Side-chain choices in a minibinder against endoribonuclease YbeY

A protein surface that mixes oily and charged side chains poses two problems at once: a binder has to shield the nonpolar groups from water while leaving the charges either solvated or suitably paired. The site considered here, on endoribonuclease YbeY from Nitrospinota, presented such a mixture across strands, helices and loops.

Target sequence: MEIFIKNEHPDIKVDTKKIKQHIAKVLDSMDCNEHEISILFIGDQGIRDLNQRFRGIDSPTDVLSFPQLVEDSPETPGPPVLGDVAISLERARTQSKEHGLSMEEELTLLLIHGILHLLGYDHELSDQEEDRMRKKTRELFITVYPGKRLLDTCNF

Starting minibinder, 67 residues: PERKRELRPFLIGIFIAYALAWGLTLEEFAQYAAEVRRRFAQLETDEERERYVASLNAEVAEGRRRQ

Computed backbone of the complex, before any changes:
Amino acid sequence: MEIFIKNEHPDIKVDTKKIKQHIAKVLDSMDCNEHEISILFIGDQGIRDLNQRFRGIDSPTDVLSFPQLVEDSPETPGPPVLGDVAISLERARTQSKEHGLSMEEELTLLLIHGILHLLGYDHELSDQEEDRMRKKTRELFITVYPGKRLLDTCNF
Amino acid sequence: PERKRELRPFLIGIFIAYALAWGLTLEEFAQYAAEVRRRFAQLETDEERERYVASLNAEVAEGRRRQ
């Protein structure tokens, strides 16, 4: 299991070692013990540029996922790659206050959401898929933070 | 090996910068990222890794100039 994290935000700092430990628990419970993932932390402008490029939406968002298209990709030797996840640290900071979570807890929540997208969950298909993804996200969050309660108004 | 660990996290930033500079589709992004990962993993010395990363950054700069 390889978890690579790059923080390209100029000012907001995060404990990347602690985040790796939490995401390792998430990947382990999803039977992704041999997988590779890359995580990028950026600001609102950076994620807006990505959102415009890949989704055609000129606005900030909190998380974007870039799956590895294994079925259409060239055969590559080595460990399987889940793909890449980009997160806005500025958006995460705002949302952590709204959710009553620490910054690290909010980042874990957003990363779980991004990982589920890499694994093929798609909340945009229907309300039923949205509920399935939300339920799974909360289950994985509690695995990392036993005894923590998410507010009912949290979108995850 | 120490420089390999230090340089490996930089690749995601390069994937993103290259995709924006050259206007990649999502499929082209995935193909590019897979190729870079494969080539980087095959390099045997830290000097080779540094040169490869520098070449990738030069390609990003070229794409930006063409826009």

Nothing was measured experimentally, so all structures and effects on binding are computational predictions. Each trial made one change to the binder and was compared with the template, meaning the best design up to that point.

Trial 1. A30→Y, in the binder's second helix, was predicted to impair binding severely. Alanine had formed a backbone hydrogen bond with target Q68, whereas the tyrosine variant could not be placed reliably on the target. A backbone contact requires a close approach, which may have left too little room for a rigid aromatic ring. The starting design remained the template.

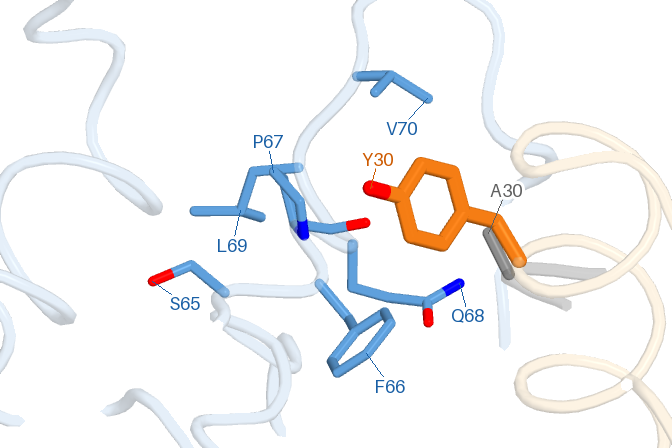
A30→Y near target F66, P67 and Q68, with the old side chain in gray, the new one in orange and target residues in blue. In every panel, a dashed line is a polar contact in that particular model; the text follows the consensus of the predictions, so the two can differ.

Trial 2. With L20→I, in the first helix, the modelled interaction became much weaker. Leucine had rested against target D49, L50 and R53, and its isomer gave no dependable model of the complex. Isoleucine is similarly oily but branches closer to the backbone, so shape probably mattered here. L20 was kept.

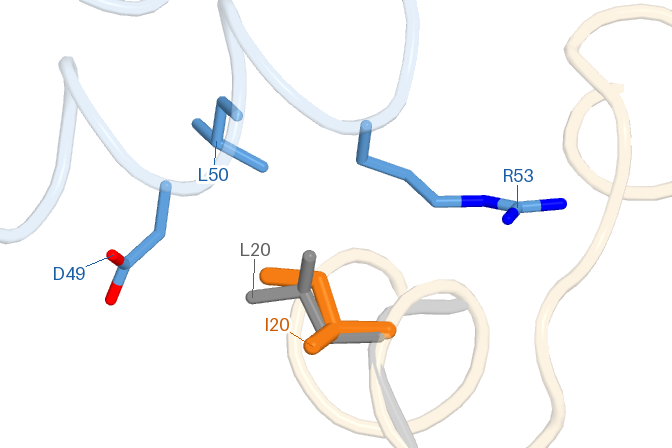
L20→I, laid onto the template's pose, beside target D49, L50 and R53.

Trial 3. L26→S, early in the second helix, made the design less likely to bind, by the model. Leucine had packed against target F54, and with serine the binder's placement became uncertain. A short hydroxyl side chain presumably could not replace the nonpolar cover that leucine gave the ring. The change was dropped.

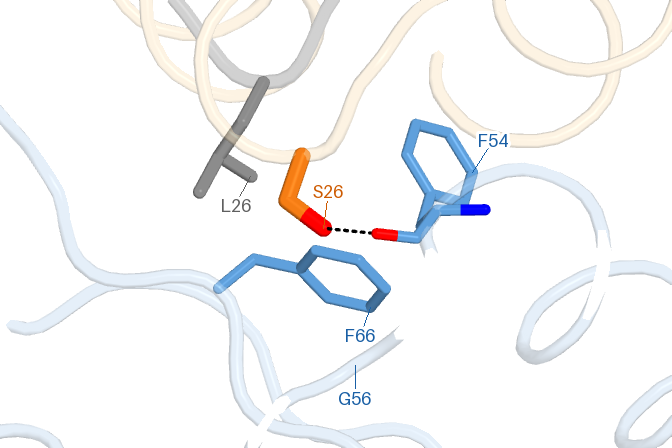
L26→S with target F54, G56 and F66.

Trial 4. A34→T, in the second helix, left predicted binding essentially unchanged. Alanine had only grazed target Q68. Threonine formed a hydrogen bond with it, and binder L26 gained contact with target F66. An exposed hydrogen bond often just replaces one with water, which could explain the lack of benefit. The template kept A34.

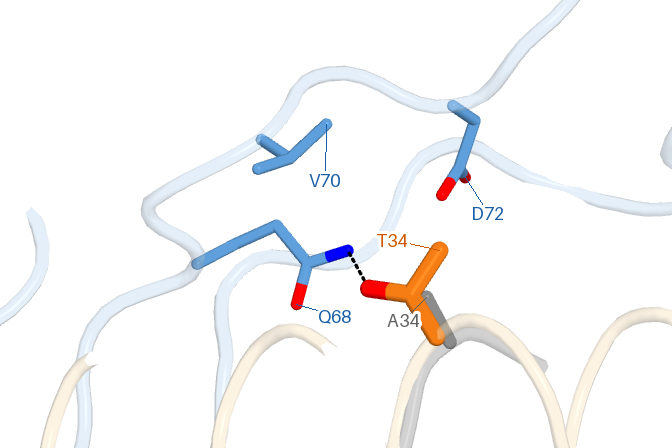
A34→T beside target Q68, V70 and D72.

Trial 5. R37→K, further along the second helix, was far inferior by the score. Arginine had made salt bridges with target E36 and D84, a hydrogen bond with S38 and a packing contact with V81. Lysine preserved the charge, yet no trustworthy arrangement emerged. Its single amino group probably could not serve several partners as arginine's broad, flat guanidinium group had. R37 stayed.

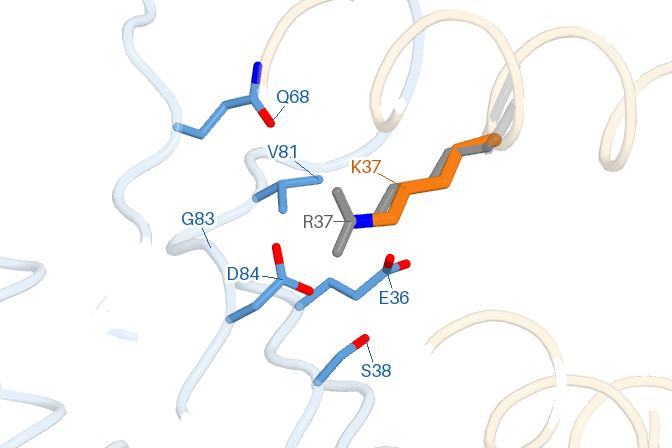
R37→K, superimposed on the template's pose, among target E36, S38, V81 and D84.

Trial 6. I16→E, in the first helix, was predicted to impair binding greatly. Isoleucine had sat against target L40, L50 and F66, and the glutamate variant had no well-defined position on the target. Burying a carboxylate among nonpolar groups strips away its water without supplying a partner, a likely cause of the loss. The template was unchanged.

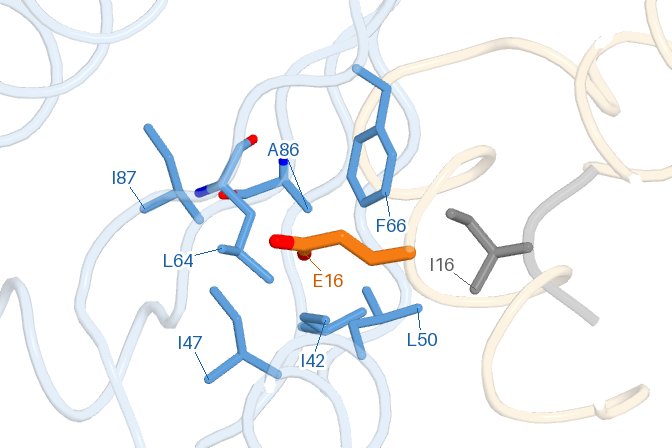
I16→E, overlaid on the template's pose, near target I42, L50, L64 and F66.

Trial 7. After F10→W, in the first helix, the design was much less likely to bind, by the model. Phenylalanine had lain against target K6, but the tryptophan complex was too uncertain to interpret. The larger ring may have been hard to accommodate, although the original contact hardly explains so large an effect. Tryptophan was not adopted.

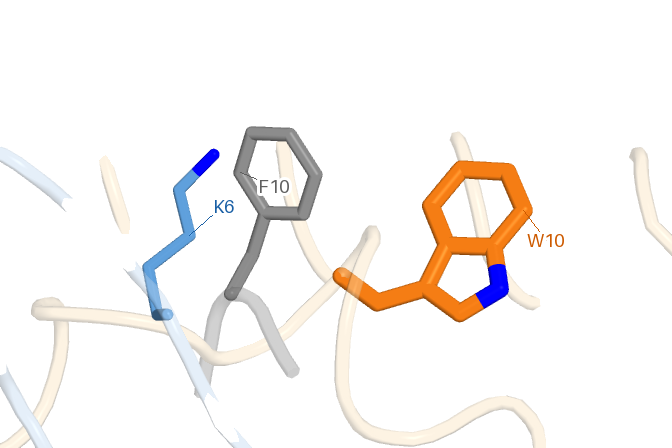
F10→W, placed on the template's pose, next to target K6.

Trial 8. P9→Y, in the first helix, made the modelled interaction far weaker. Proline had packed against target F4, and tyrosine yielded no reliable binding geometry. Replacing proline often helps a helix, but any such benefit was perhaps outweighed by a poor fit for the long, rigid ring. The change was discarded.

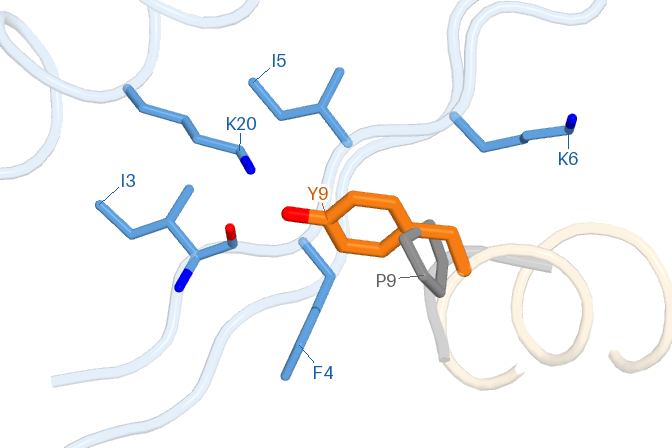
P9→Y, laid onto the template's pose, with target F4, I5 and K6.

Trial 9. L20→Q, late in the first helix, was inferior by the score. Glutamine kept leucine's contact with target L50 but lost those with D49 and R53, while binder L26 gained contact with target F66. A polar amide seemed a poorer match for this patch than leucine's nonpolar tip, though it cost less than isoleucine had. Leucine was retained.

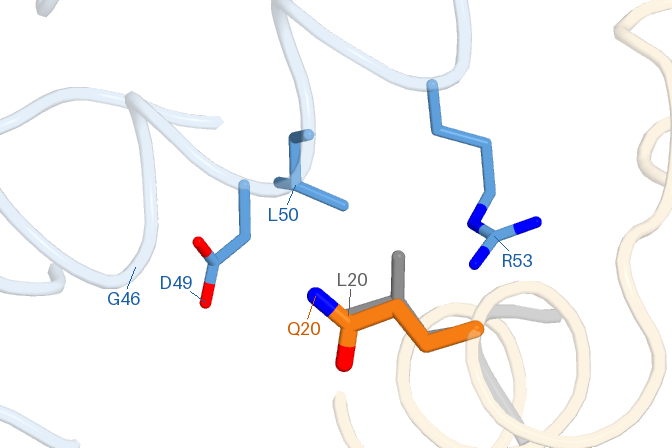
L20→Q near target D49, L50 and R53.

Trial 10. P9→I, in the first helix, was predicted to improve binding. Isoleucine kept the contact with target F4 and also reached K6. Binder R5 gained a hydrogen bond to the backbone of target I3 and packing against F4, though it also approached the like charge of target K20. Meanwhile, binder F10 lost its packing on target K6, and binder I12 its packing on target D84. Isoleucine may have restored the backbone NH that proline lacks while fitting where tyrosine could not. This variant became the template.

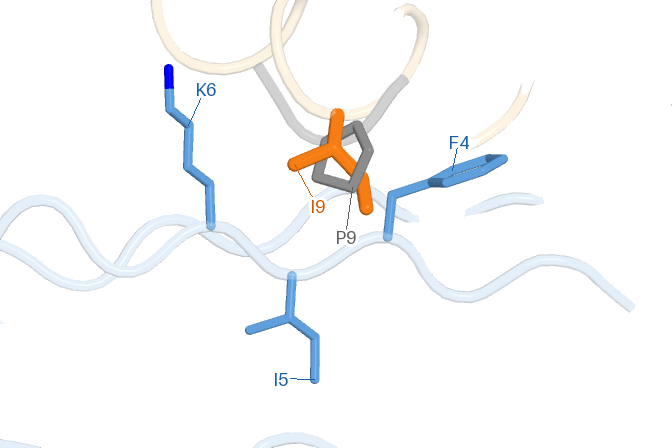
P9→I against target F4, I5 and K6.

Trial 11. With F10→E, at the next position in the helix, the modelled interaction became much stronger. In this template phenylalanine only brushed target K6, whereas glutamate formed a salt bridge with it. Binder E27 also gained contact with target L69. Read alongside the tryptophan result, this suggested that the lysine was better served by an opposite charge than by an aromatic ring. E10 joined I9 in the template.

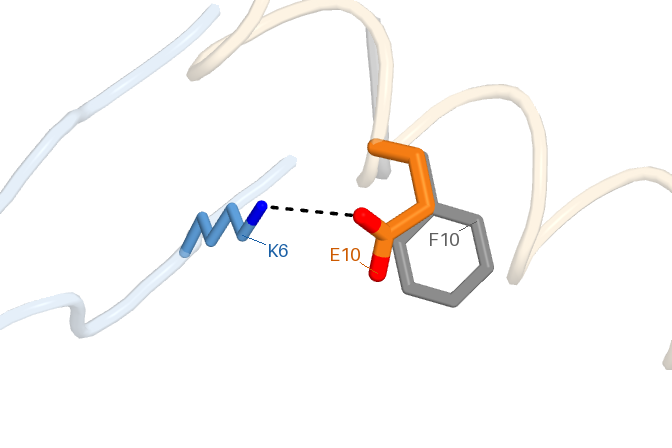
F10→E beside target K6.

Trial 12. I12→L, in the first helix, left the design far less likely to bind, by the model. Isoleucine had touched target F4, I5, K6, S38 and L40, and leucine lost I5 and L40. Elsewhere, binder R8 lost a hydrogen bond to target S38, binder I16 parted from target F66, and binder E27 from target L69. Moving the side chain's branch outward apparently disturbed how the helix sat on the target's strands. I12 was kept.

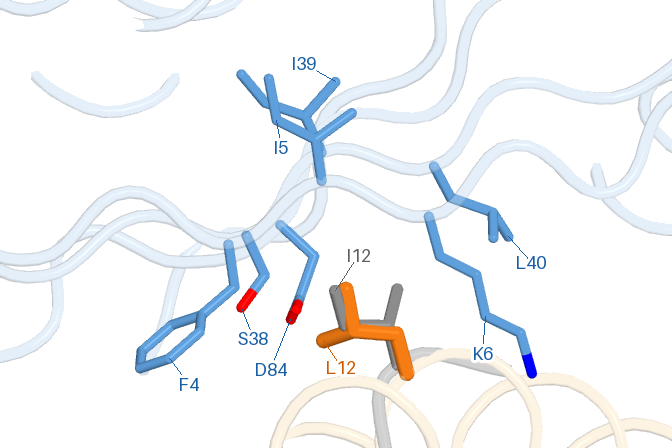
I12→L among target F4, I5, K6, S38 and L40.

Trial 13. I12→V, at the same position, was about equal to the template by the score. Valine gave up target I5 but held F4, K6, S38 and L40, and binder E27 again lost target L69. Valine shares isoleucine's branching at the beta carbon, so that shape appeared to matter more than volume, and the I5 and L69 contacts looked dispensable. The template still carried isoleucine.

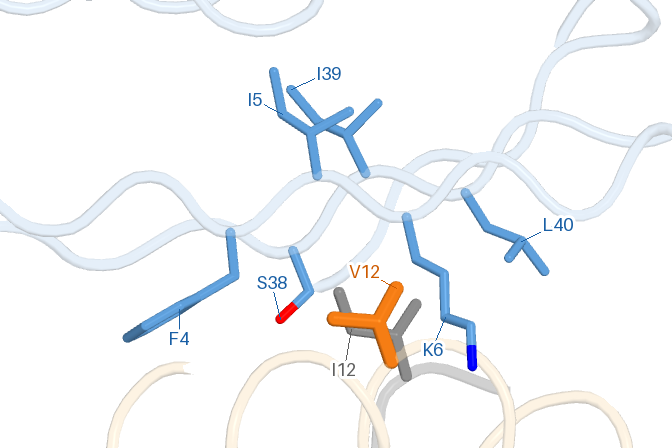
I12→V with target F4, I5, K6, S38 and L40.

Trial 14. A19→W, late in the first helix, was predicted to impair binding sharply. Alanine had contacted only target F54, while tryptophan spread over L50, R53, F54 and F66. However, binder I16, E27 and F29 lost their respective contacts with target F66, L69 and F54. The large ring probably gained its own contacts by displacing those of its neighbours. A19 remained.

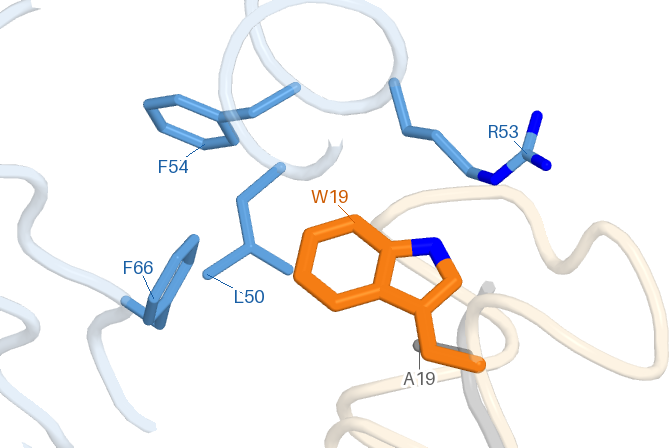
A19→W near target L50, R53, F54 and F66.

Trial 15. I16→F, in the first helix, was superior by the score. Phenylalanine preserved the contacts with target L40, L50 and F66 and extended to D84. Unlike tryptophan at position 19, it added bulk without costing contacts elsewhere. It plausibly filled this largely nonpolar space more completely than isoleucine, without the burial penalty inferred for glutamate. F16 was carried forward with I9 and E10.

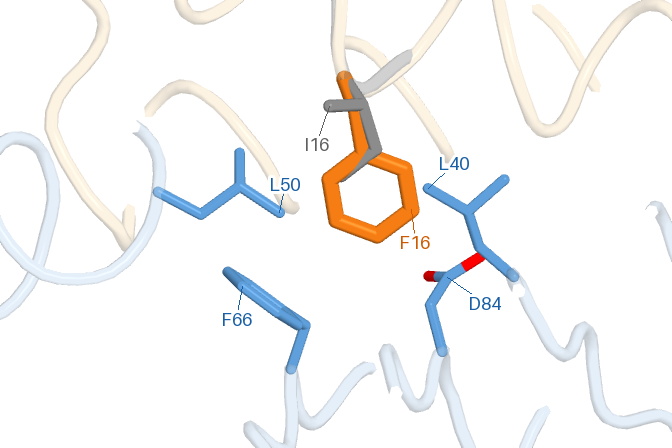
I16→F among target L40, L50, F66 and D84.

Trial 16. L20→F, late in the first helix, weakened the modelled interaction. The ring touched target D49, L50 and R53, just as leucine had, but L24 in the binder's loop lost its backbone hydrogen bond with target R53. The extra bulk may have shifted the arginine or the loop. Leucine stayed, having also outranked isoleucine and glutamine.

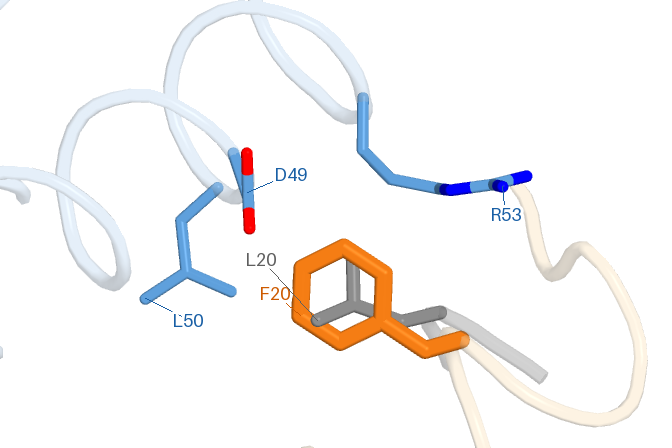
L20→F beside target D49, L50 and R53.

Trial 17. After A34→M, in the second helix, the design was about as likely to bind, by the model. Where alanine had scarcely reached target Q68, methionine packed against Q68, V70 and V81. Binder L26 and Q31 gained contacts with target L69 and V70, respectively, but binder A30 lost its backbone hydrogen bond with target Q68. The gains and the loss may have cancelled, and the change was not kept.

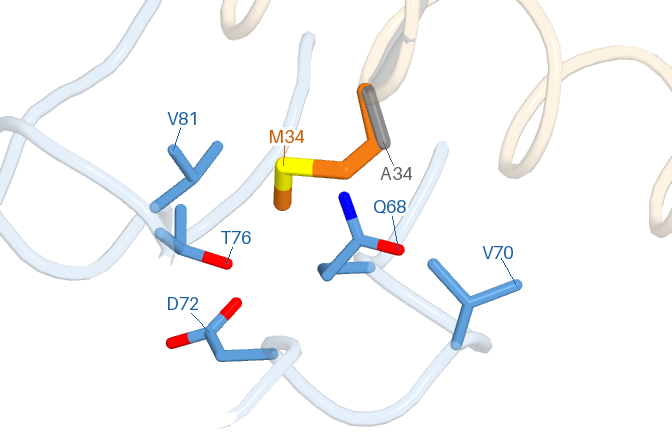
A34→M near target Q68, V70 and V81.

Trial 18. F16→M, in the first helix, left the modelled interaction about as strong as before. Methionine reached the same target residues as phenylalanine: L40, L50, F66 and D84. This suggested that the position depended on nonpolar bulk and reach, with no special need for a ring. The template retained F16.

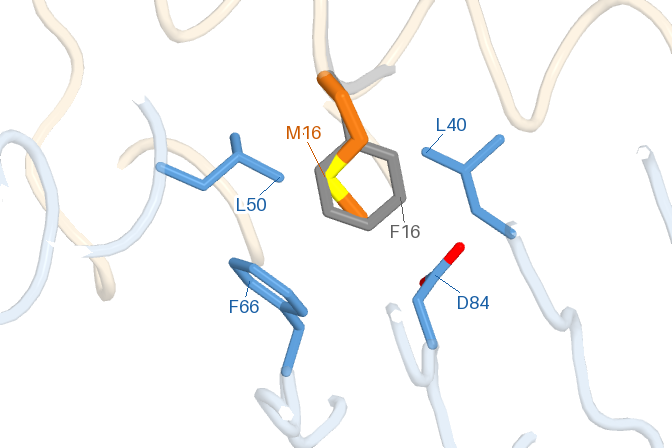
F16→M with target L40, L50, F66 and D84.

Trial 19. A30→Q, in the second helix, was predicted neither to improve nor to impair binding appreciably. Glutamine kept the backbone hydrogen bond with target Q68 and added a bond to the backbone of P67. In exchange, binder L26 lost contact with target F66, and binder F29 with target D84. A flexible side chain seemed to fit where tyrosine had not, with lost packing perhaps offsetting its new bond. A30 was kept.

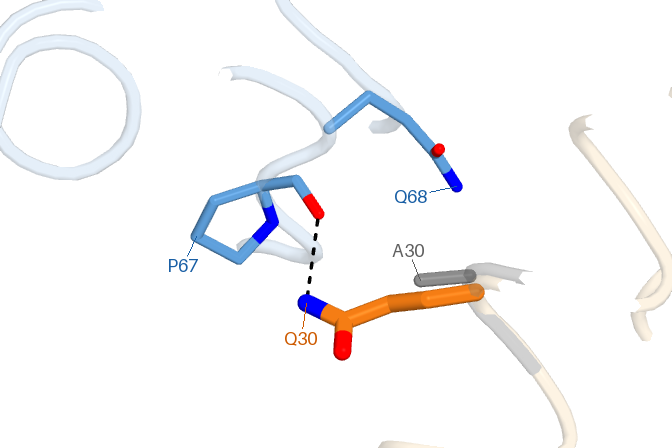
A30→Q beside target P67 and Q68.

The best design overall combined P9→I, F10→E and I16→F. It was far superior to the starting design by the score, and its interface was predicted with confidence.

Final sequence: PERKRELRIELIGIFFAYALAWGLTLEEFAQYAAEVRRRFAQLETDEERERYVASLNAEVAEGRRRQ

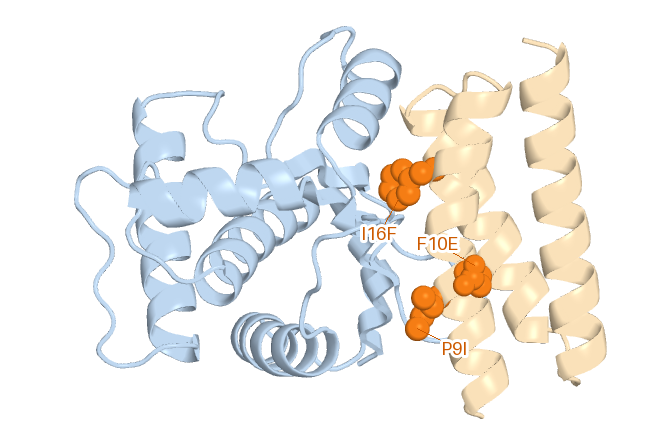
The whole final complex, with the target in pale blue, the binder in pale orange and the changed side chains I9, E10 and F16 as orange spheres.

Along the target's strands, the predictions favored beta-branched nonpolar side chains on the binder: isoleucine at position 9 and isoleucine or valine at 12. They also favored complementary charges around these, especially glutamate at 10 for target K6 and arginine at 37 for target E36 and D84. Binder R5 and R8 formed further salt bridges, with target E2 and E36, but were never varied.

On the patch formed by target L40, L50, F54 and F66, the predictions favored phenylalanine or methionine at binder position 16, a small alanine at 19, and leucine at 20 and 26, with the untested F29 packing alongside. Backbone hydrogen bonds from binder L24 and A30 to target R53 and Q68 bordered this patch. Alanine sufficed at 30 and 34, where added contacts brought no predicted gain.

The changes to avoid, by the model, were bulky rings at 9, 10, 19, 20 and 30, a negative charge at 16, and polar replacements at 20 and 26. Even the seemingly conservative I12→L, L20→I and R37→K carried large predicted penalties, so these positions appeared to need a particular shape as well as suitable chemistry.